The target was invasion protein IalB from Nitrospirillum: MRVPLAVLALLTATPAMAAASPQWIANGDKAGIAYDGAGEFSDMALTCEEGPLTLWLEADCGGADTCPVALIVDGRSVPLGLGRYQPDGMGGILVPMEGRARAIDRLAKAHHLRLRVGRTLTSERATAGLEAAIGALRAACPGAQHPTPTA

The starting design was a 67-residue minibinder: NQELILEAIRLERALIRLMYPIRYLKGKLAKAGGEEAEELREQIAETEREYEETFREYERVRRELAQ

This is the structural model for those sequences.
């Protein structure tokens, strides 16, 4: 039993997802994609809740501990280095984002957004509300701001 | 019904998230032996049961939406 039928059924469940509108929201020190009425982020989120600015991805590294991650912003690759799969808790991949102000700038302005996770290219991610959500995140997370000479 | 649509989305995401530990644990199992391998087999089986249970609930919700 190599590929469960449920995985194939998930790929054909697009009509249910199309009826709900995903968008970026900000909630204090978190910004991420959410569906209306859902209680949690999906797909991706940026947060400084644990201190350092971190990107969370609803993905895995294909069974490996780490994999390279890139944003694909309007067709351009923005490499983010290695993400780490988290086998406990919520799961997903964590990508350190401290010092990546340029990448965050490009993300905030995206009209078309995908991710490269290892060798996998994701489907398009929602960008509605993205610039505003990143702006709110930057106000709440010092590591998301551009460095300045003053504190 | 918006509640059912949101539930279908939540269940779909749960199924996707359950595949992550299954792939991870199977990767570890391929390199394990003895007692560790037996523990990994038990963890995989437990997670696969959770996946199947979640899939049945997802299919139930999908059928209800089709009505």
């Amino acid at each position: 039993m190599r590929v469960p039928l449920a995985v194939l059924a998930l790929l054909t469940a697009t009509p249910a997802m199309a009826a709900a509108s995903p968008q970026w929201i900000a909630n204090g020190d978190k910004a991420g994609i959410a569906y209306d009425g859902a209680g949690e982020f999906s797909d991706m989120a940026l947060t400084c809740e644990e201190g350092p600015l971190t990107l969370w991805l609803e993905a895995d590294c294909g069974g490996a501990d780490t994999c390279p991650v890139a944003l694909i912003v309007d067709g351009r690759s923005v490499p983010l280095g290695l993400g780490r799969y988290q086998p406990d808790g919520m799961g997903g991949i964590l990508v350190p984002m401290e010092g990546r102000a340029r990448a965050i700038d490009r993300l905030a302005k995206a009209h078309h957004l995908r991710l490269r996770v290892g060798r996998t290219l994701t489907s398009e991610r929602a960008t509605a509300g993205l610039e505003a959500a990143i702006g709110a995140l930057r106000a709440a997370c010092p590591g998301a701001q551009h460095p300045t000479p003053t504190a | 019904n918006q509640e059912l649509i949101l539930e279908a989305i939540r269940l779909e995401r749960a199924l996707i998230r359950l595949m992550y530990p299954i792939r991870y644990l199977k990767g570890k199992l391929a390199k394990a032996g003895g007692e560790e391998a037996e523990e990994l087999r038990e963890q995989i089986a437990e997670t696969e049961r959770e996946y199947e249970e979640t899939f049945r609930e997802y299919e139930r919700v999908r059928r209800e939406l089709a009505q």

The site was a largely acidic stretch of loops and strands, which the binder met with helix 1. Binder Ile9 rested on target Tyr35, while Arg13 hydrogen-bonded to that tyrosine and formed salt bridges with Asp43 and Glu58. Binder Arg17 paired with target Glu40 and Glu58, and binder Arg23 with target Asp60. The binder's Tyr20 and Tyr24 both leaned on target Tyr85. Structures and binding outcomes alike were computed rather than measured, with designs ranked by a model's interface score.

The first mutant, Arg17Tyr/Phe55Ile, scored far below the starting design. Besides its salt bridges, Arg17 had donated a hydrogen bond to the backbone of target Phe41, whereas Phe55, on helix 2, had no stable contact. The mutant could not be placed reliably, plausibly because a neutral ring cannot replace a positive charge between two glutamates. The starting design remained the current lead.

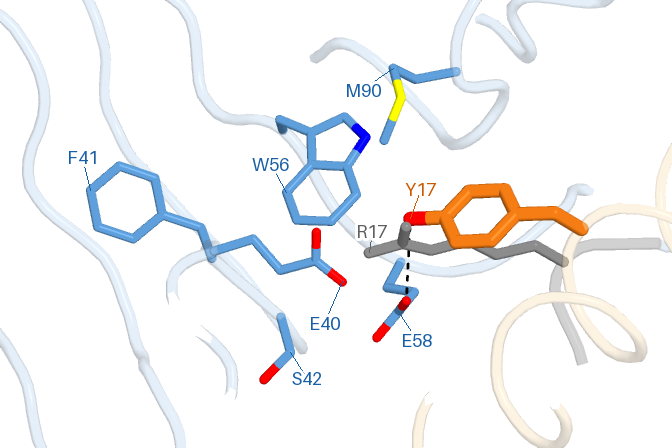
Arg17Tyr near target Glu40, Phe41 and Glu58, with the old side chain gray, the new one orange and target residues blue. In every panel, a dashed line is a polar contact in that particular model; the description keeps to bonds found in a majority of the models.

Arg17Met/Tyr24Arg was predicted to impair binding severely. Methionine kept a long side chain at position 17 but no charge. Arginine at 24 replaced a ring that had lain against target Tyr85 and Pro87 and hydrogen-bonded to Asp65. Either loss could explain why no convincing complex emerged.

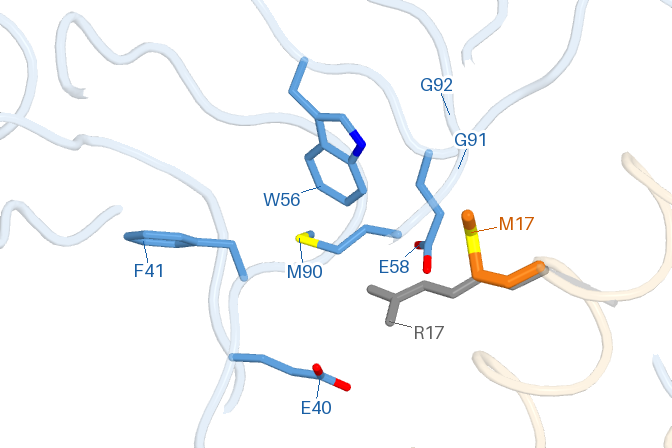
Arg17Met, overlaid on the earlier pose, near target Glu40, Trp56 and Glu58.

With Ala8Glu/Tyr20Lys/Tyr24Phe, predicted affinity fell steeply. Ala8 had been out of contact, but Tyr20 had nestled against target Glu58, Ala59, Asp60 and Tyr85, hydrogen-bonding to the backbone of Glu58 and Ala59. Lysine lacked that flat surface, and Phe24 lacked a hydroxyl for target Asp65. The resulting pose was too uncertain to interpret.

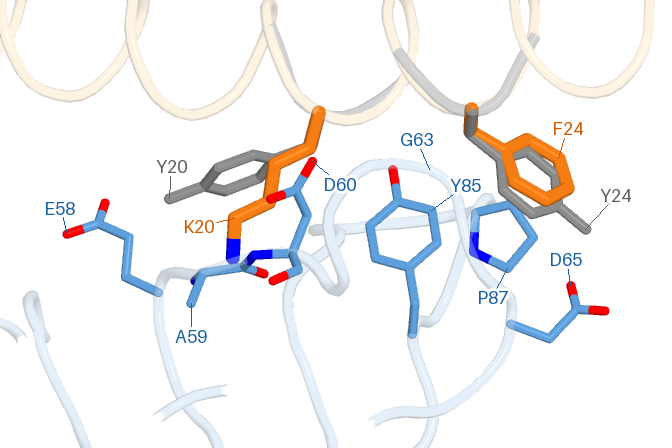
Tyr20Lys/Tyr24Phe, overlaid on the earlier pose, near target Ala59, Asp65 and Tyr85.

Tyr20Lys/Phe55Leu ranked far worse than the current lead. Tyr24 was intact this time, yet the binder still found no dependable position. Since Phe55 had not engaged the target, Tyr20 was the likelier loss: even beside acidic residues, a positive charge seemed a poor exchange for aromatic packing.

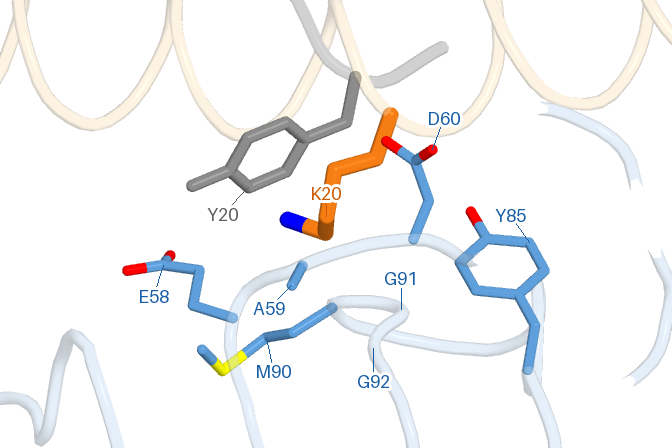
Tyr20Lys beside target Glu58, Ala59, Asp60 and Tyr85.

Arg13Leu/Arg17Lys/Arg23Tyr was greatly inferior by the score. Leucine could not keep Arg13's salt bridges to target Asp43 and Glu58, nor tyrosine that of Arg23 to Asp60, and only position 17 stayed positive. Weaker charge pairing was a reasonable explanation, though there was no trustworthy pose to confirm it.

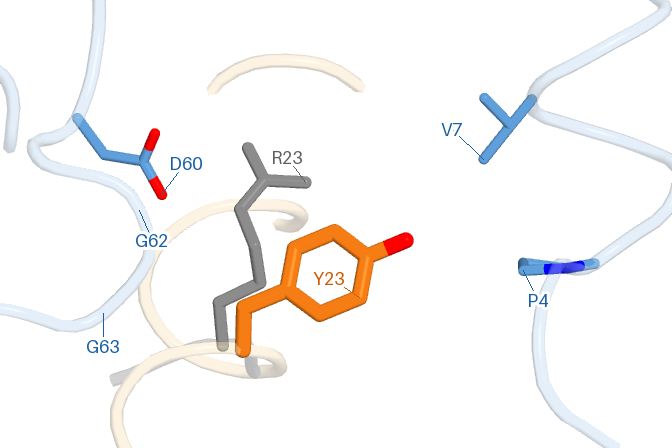
Arg23Tyr, overlaid on the earlier pose, near target Asp60, Gly62 and Gly63.

For Tyr20Arg/Arg62Met, predicted affinity dropped sharply. Arg62 had made no lasting contact, so the uncertain docking again pointed to position 20. Arginine's flat, charged tip apparently did not substitute for a ring against target Ala59 and Tyr85.

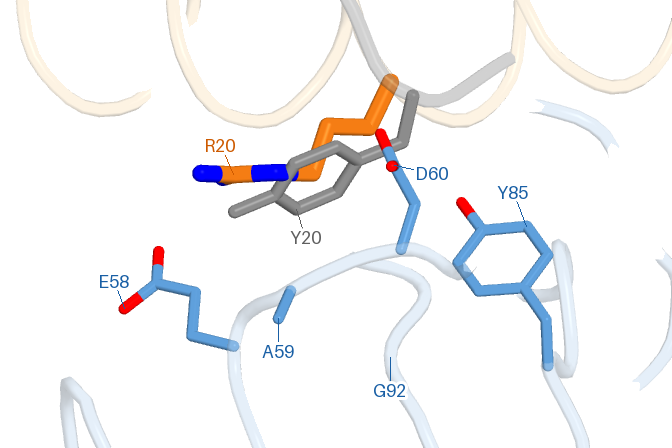
Tyr20Arg beside target Glu58, Ala59, Asp60 and Tyr85.

Arg17Lys/Arg23Tyr/Phe55Ile scored far below the current lead. Lysine preserved the charge facing target Glu40 and Glu58, but with less reach and fewer hydrogen-bond donors, while Tyr23 gave up the salt bridge to target Asp60. The complex was poorly defined, and whether lysine alone would have been tolerated remained open.

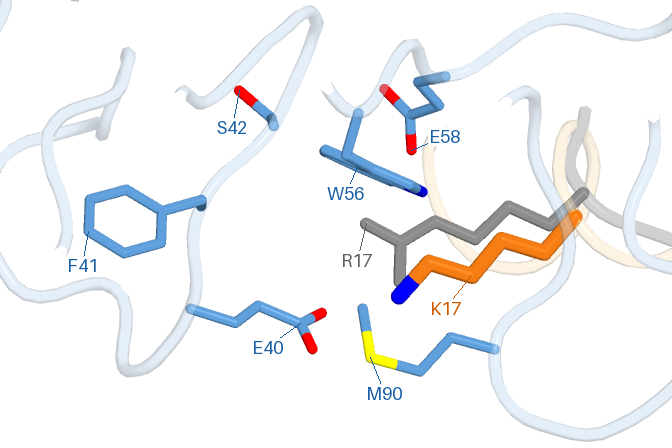
Arg17Lys, overlaid on the earlier pose, near target Glu40, Phe41 and Glu58.

Arg23His/Tyr24Ser was predicted to impair binding greatly. The original pair had held the target loop at Asp60, Gly62 and Asp65. Histidine is shorter than arginine and mostly neutral, and serine was probably too small to reach target Tyr85 and Pro87. No reliable arrangement replaced those contacts.

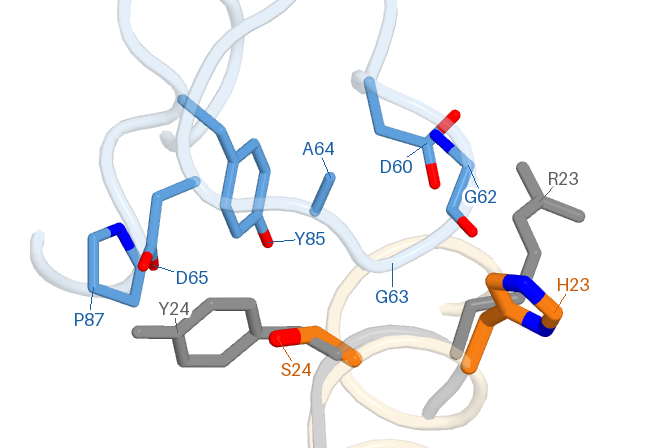
Arg23His/Tyr24Ser, overlaid on the earlier pose, near target Asp60, Asp65 and Pro87.

Leu6Tyr/Arg23Gly ranked much worse. Leu6 had only grazed target Asp36, whereas glycine removed the whole side chain paired with target Asp60 and may have loosened the helix. Crowding by the new tyrosine could not be excluded, as the binder's placement was unresolved.

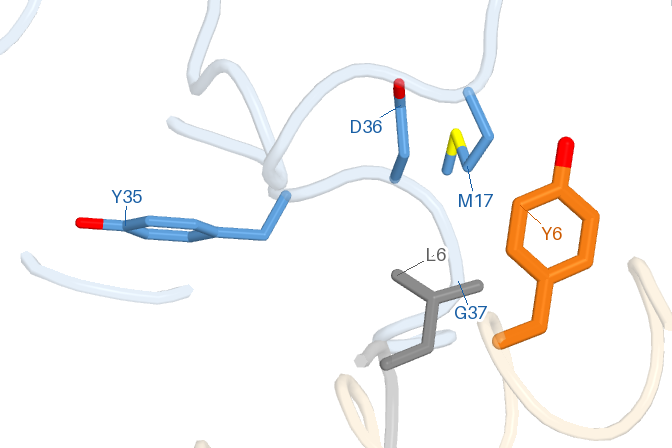
Leu6Tyr near target Tyr35, Asp36 and Gly37.

For Leu15Ser/Tyr24Arg/Arg62Met, predicted affinity fell a long way. Of the replaced residues, only Tyr24 had consistently touched the target. Arginine might in principle have paired with target Asp65, but no credible pose formed, suggesting that the ring's fit against Tyr85 and Pro87 mattered more.

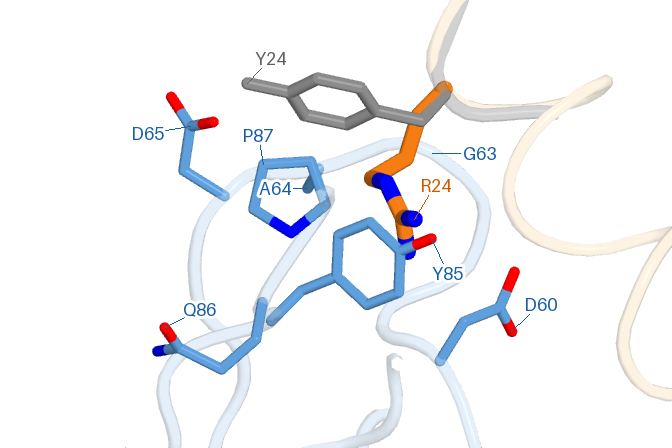
Tyr24Arg, overlaid on the earlier pose, near target Asp65, Tyr85 and Pro87.

Arg23Glu/Tyr51Glu was far inferior by the score. Tyr51 had no regular partner, but the reversal at 23 put a negative charge where arginine had met target Asp60. Repulsion from the acidic site probably contributed to the lack of a settled pose.

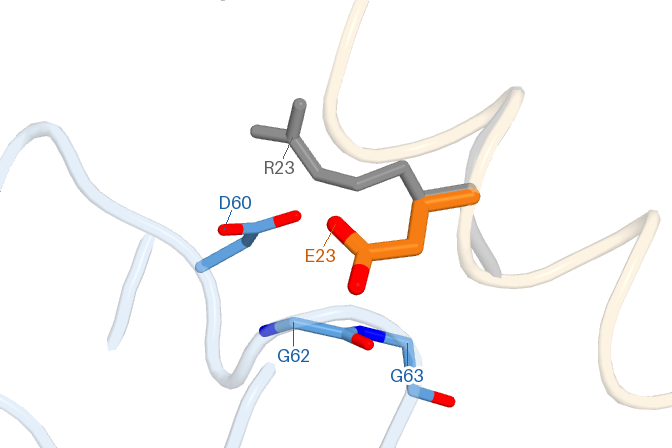
Arg23Glu, overlaid on the earlier pose, near target Asp60, Gly62 and Gly63.

Gln2Ser/Tyr51Leu/Phe55Asn scored about level with the current lead and was not kept. The pose shifted, but none of these positions held the target before or after. This tolerance supported the inference that earlier mutants involving positions 51 and 55 had suffered mainly from their helix 1 mutations.

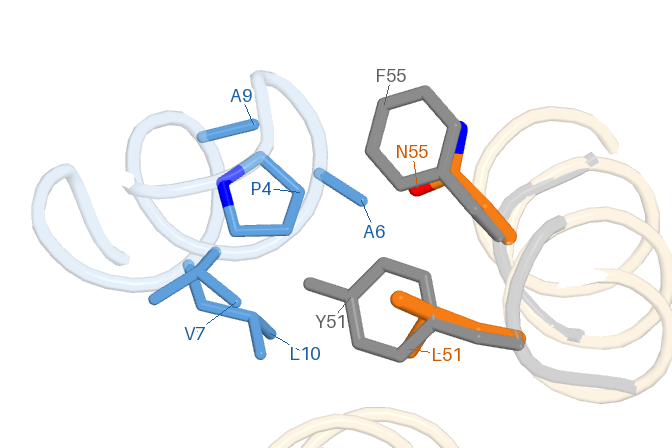
Tyr51Leu/Phe55Asn with target Pro4, Val7 and Leu10.

Arg17Asp/Tyr20Val/Tyr51Phe ranked far worse. Aspartate brought a like charge toward target Glu40 and Glu58, and valine offered much less surface than Tyr20 had laid against target Ala59 and Tyr85. Both were likelier causes of the ill-defined complex than the conservative change at 51.

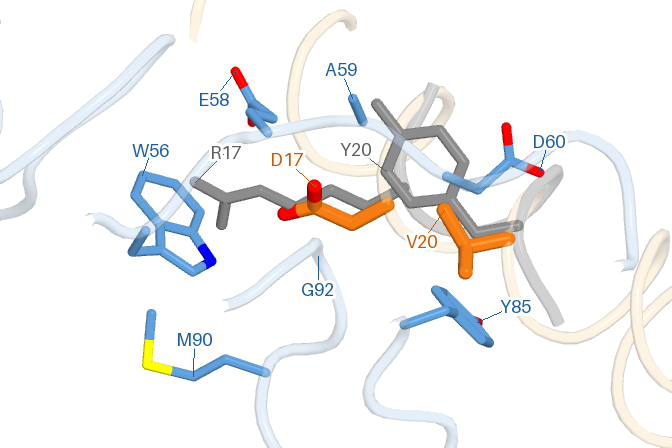
Arg17Asp/Tyr20Val, overlaid on the earlier pose, near target Glu58, Ala59 and Tyr85.

Arg10Gly/Leu15Trp left predicted affinity essentially unchanged and was set aside. Neither position made a persistent contact in either form. Elsewhere, binder Arg13 traded target Asp43 for Glu40 and the Phe41 backbone, Ile5 met target Ala16, and Tyr20 lost its hydrogen bond to target Ala59. These changes may have cancelled out.

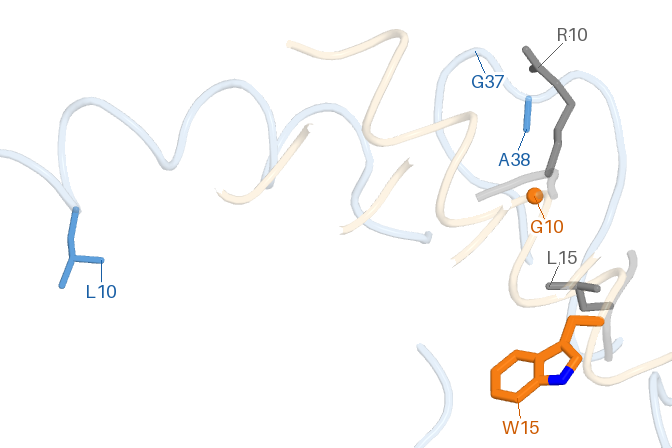
Arg10Gly/Leu15Trp with target Leu10, Gly37 and Ala38.

Leu6Tyr/Tyr20Lys/Phe55Pro scored far below the current lead. Lysine again removed the ring that had rested on target Ala59 and Tyr85, and proline may have distorted helix 2. With no dependable pose, these effects could not be separated from that of a bulkier residue near target Asp36.

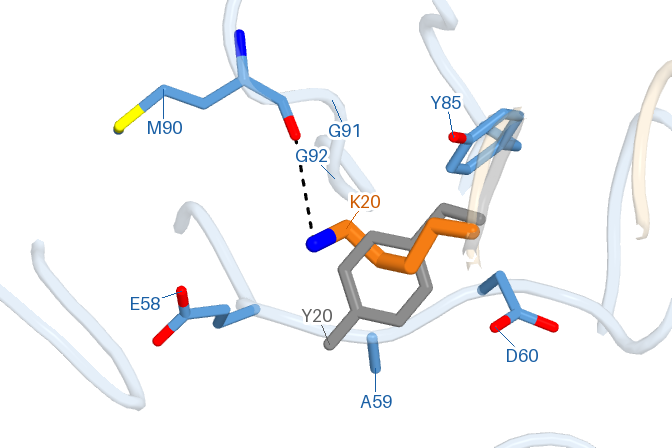
Tyr20Lys near target Glu58, Asp60 and Tyr85.

Ile16Arg/Gly27Asn was predicted to improve binding and became the current lead. Neither original residue had a stable partner. Asn27 now lay against target Gly63 and hydrogen-bonded to its backbone, which a glycine leaves accessible. Arg16 only brushed target Asp43 and Glu58, while binder Arg13 lost its salt bridge to Asp43. The added loop contact was a plausible benefit, but the extra positive charge might also have helped.

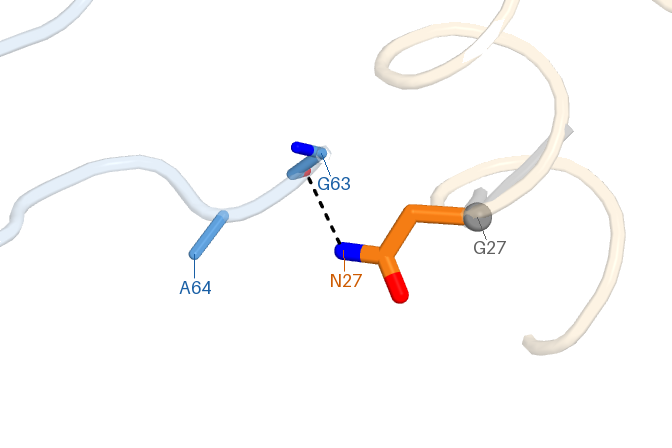
Gly27Asn beside target Gly63 and Ala64.

On that background, Gln2Leu/Arg17Leu/Tyr24Leu was greatly inferior by the score. Gln2 had been uninvolved, but leucine could reproduce neither Arg17's salt bridge to target Glu58 nor Tyr24's hydrogen bond to target Asp65. The binder's position became uncertain, suggesting that hydrophobic bulk alone did not suffice.

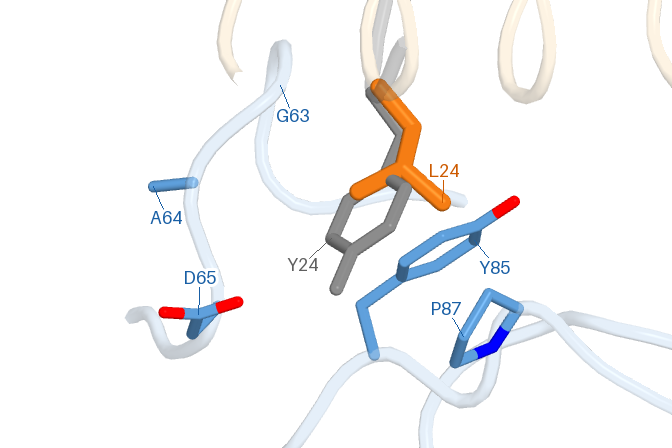
Tyr24Leu, overlaid on the earlier pose, near target Asp65, Tyr85 and Pro87.

With Arg16Ile/Pro21Lys/Asn27His, predicted affinity rose, and this mutant became the current lead. Pro21 had scarcely reached target Tyr85; Lys21 made a backbone hydrogen bond with it, touched target Pro87 and formed a salt bridge with target Asp88. The restored Ile16 met target Leu11, and His27 stayed against target Gly63 without the hydrogen bond. The pose shifted, bringing binder Leu6, Glu48 and Tyr51 onto target Gly37, Met1 and Val3, respectively. Binder Arg17 and Tyr20 lost their packing against target Glu58, and Tyr20 its hydrogen bond there. The new charge pair may have helped, but no single mutation could be credited.

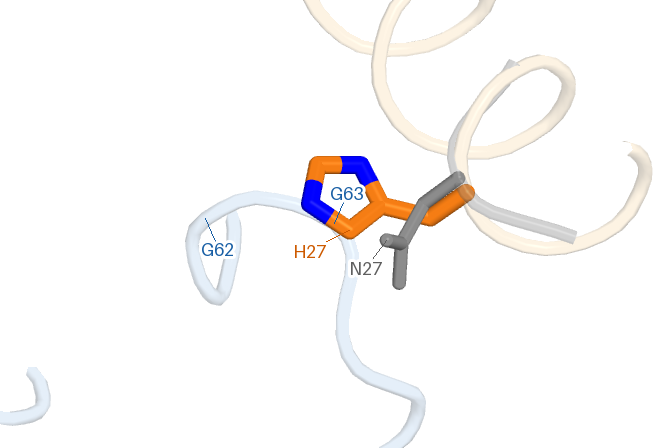
Asn27His near target Gly62 and Gly63, with the old binder overlaid on the new pose.

Tyr20Phe/His27Asn ranked about the same as the current lead and was not adopted. Phenylalanine kept the packing against target Ala59, Asp60 and Tyr85, suggesting that in this pose the ring mattered more than its hydroxyl. Asparagine, like histidine, rested on target Gly63.

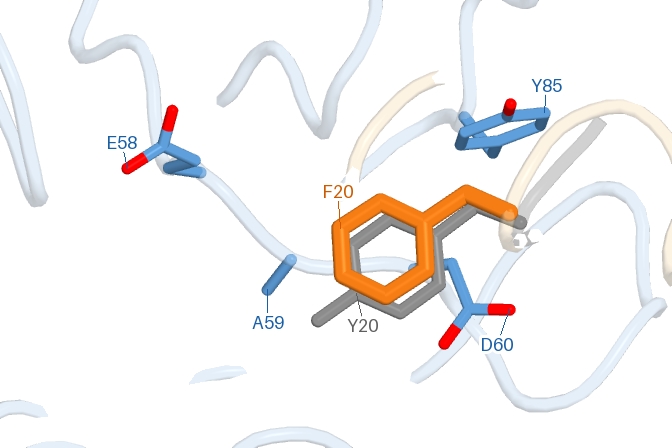
Tyr20Phe beside target Ala59, Asp60 and Tyr85.

The best design overall, which ranked far better than the start, carried the net mutations Pro21Lys/Gly27His: NQELILEAIRLERALIRLMYKIRYLKHKLAKAGGEEAEELREQIAETEREYEETFREYERVRRELAQ

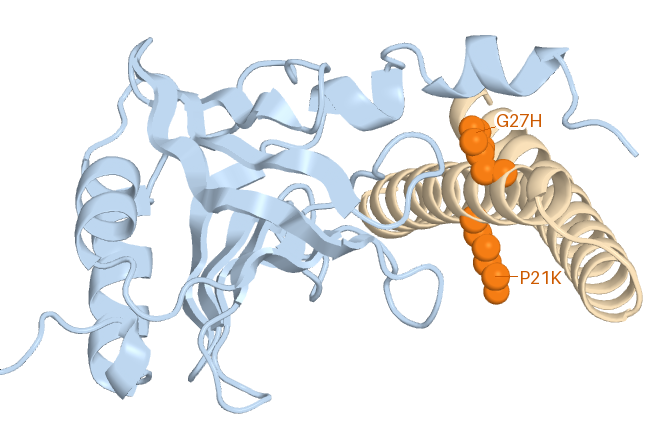
The final complex, with the target pale blue, the binder pale orange and the side chains that differ from the start as orange spheres.

The predictions favored a helix presenting positive charges and aromatic rings to this acidic site. In the confidently modelled final complex, binder Arg13 paired with target Glu40 and Glu58, Lys21 with target Asp88, and Arg23 with target Asp60. Arg17 was no longer a steady contact, but every mutant replacing it had ranked far worse. Position 20 appeared to need a ring, either tyrosine or phenylalanine, and position 24 favored tyrosine, which reached target Asp65, Tyr85 and Pro87. Histidine or asparagine suited position 27, against target Gly63. Around this core, binder Ile5, Ile9, Ile16, Met19, Tyr51 and Tyr58 supplied nonpolar surface for the target's hydrophobic N-terminal segment. Although mutations always came in groups, the predictions argued against removing the interface arginines, placing acids at 17 or 23, and exchanging the rings at 20 and 24 for charged, small or aliphatic side chains.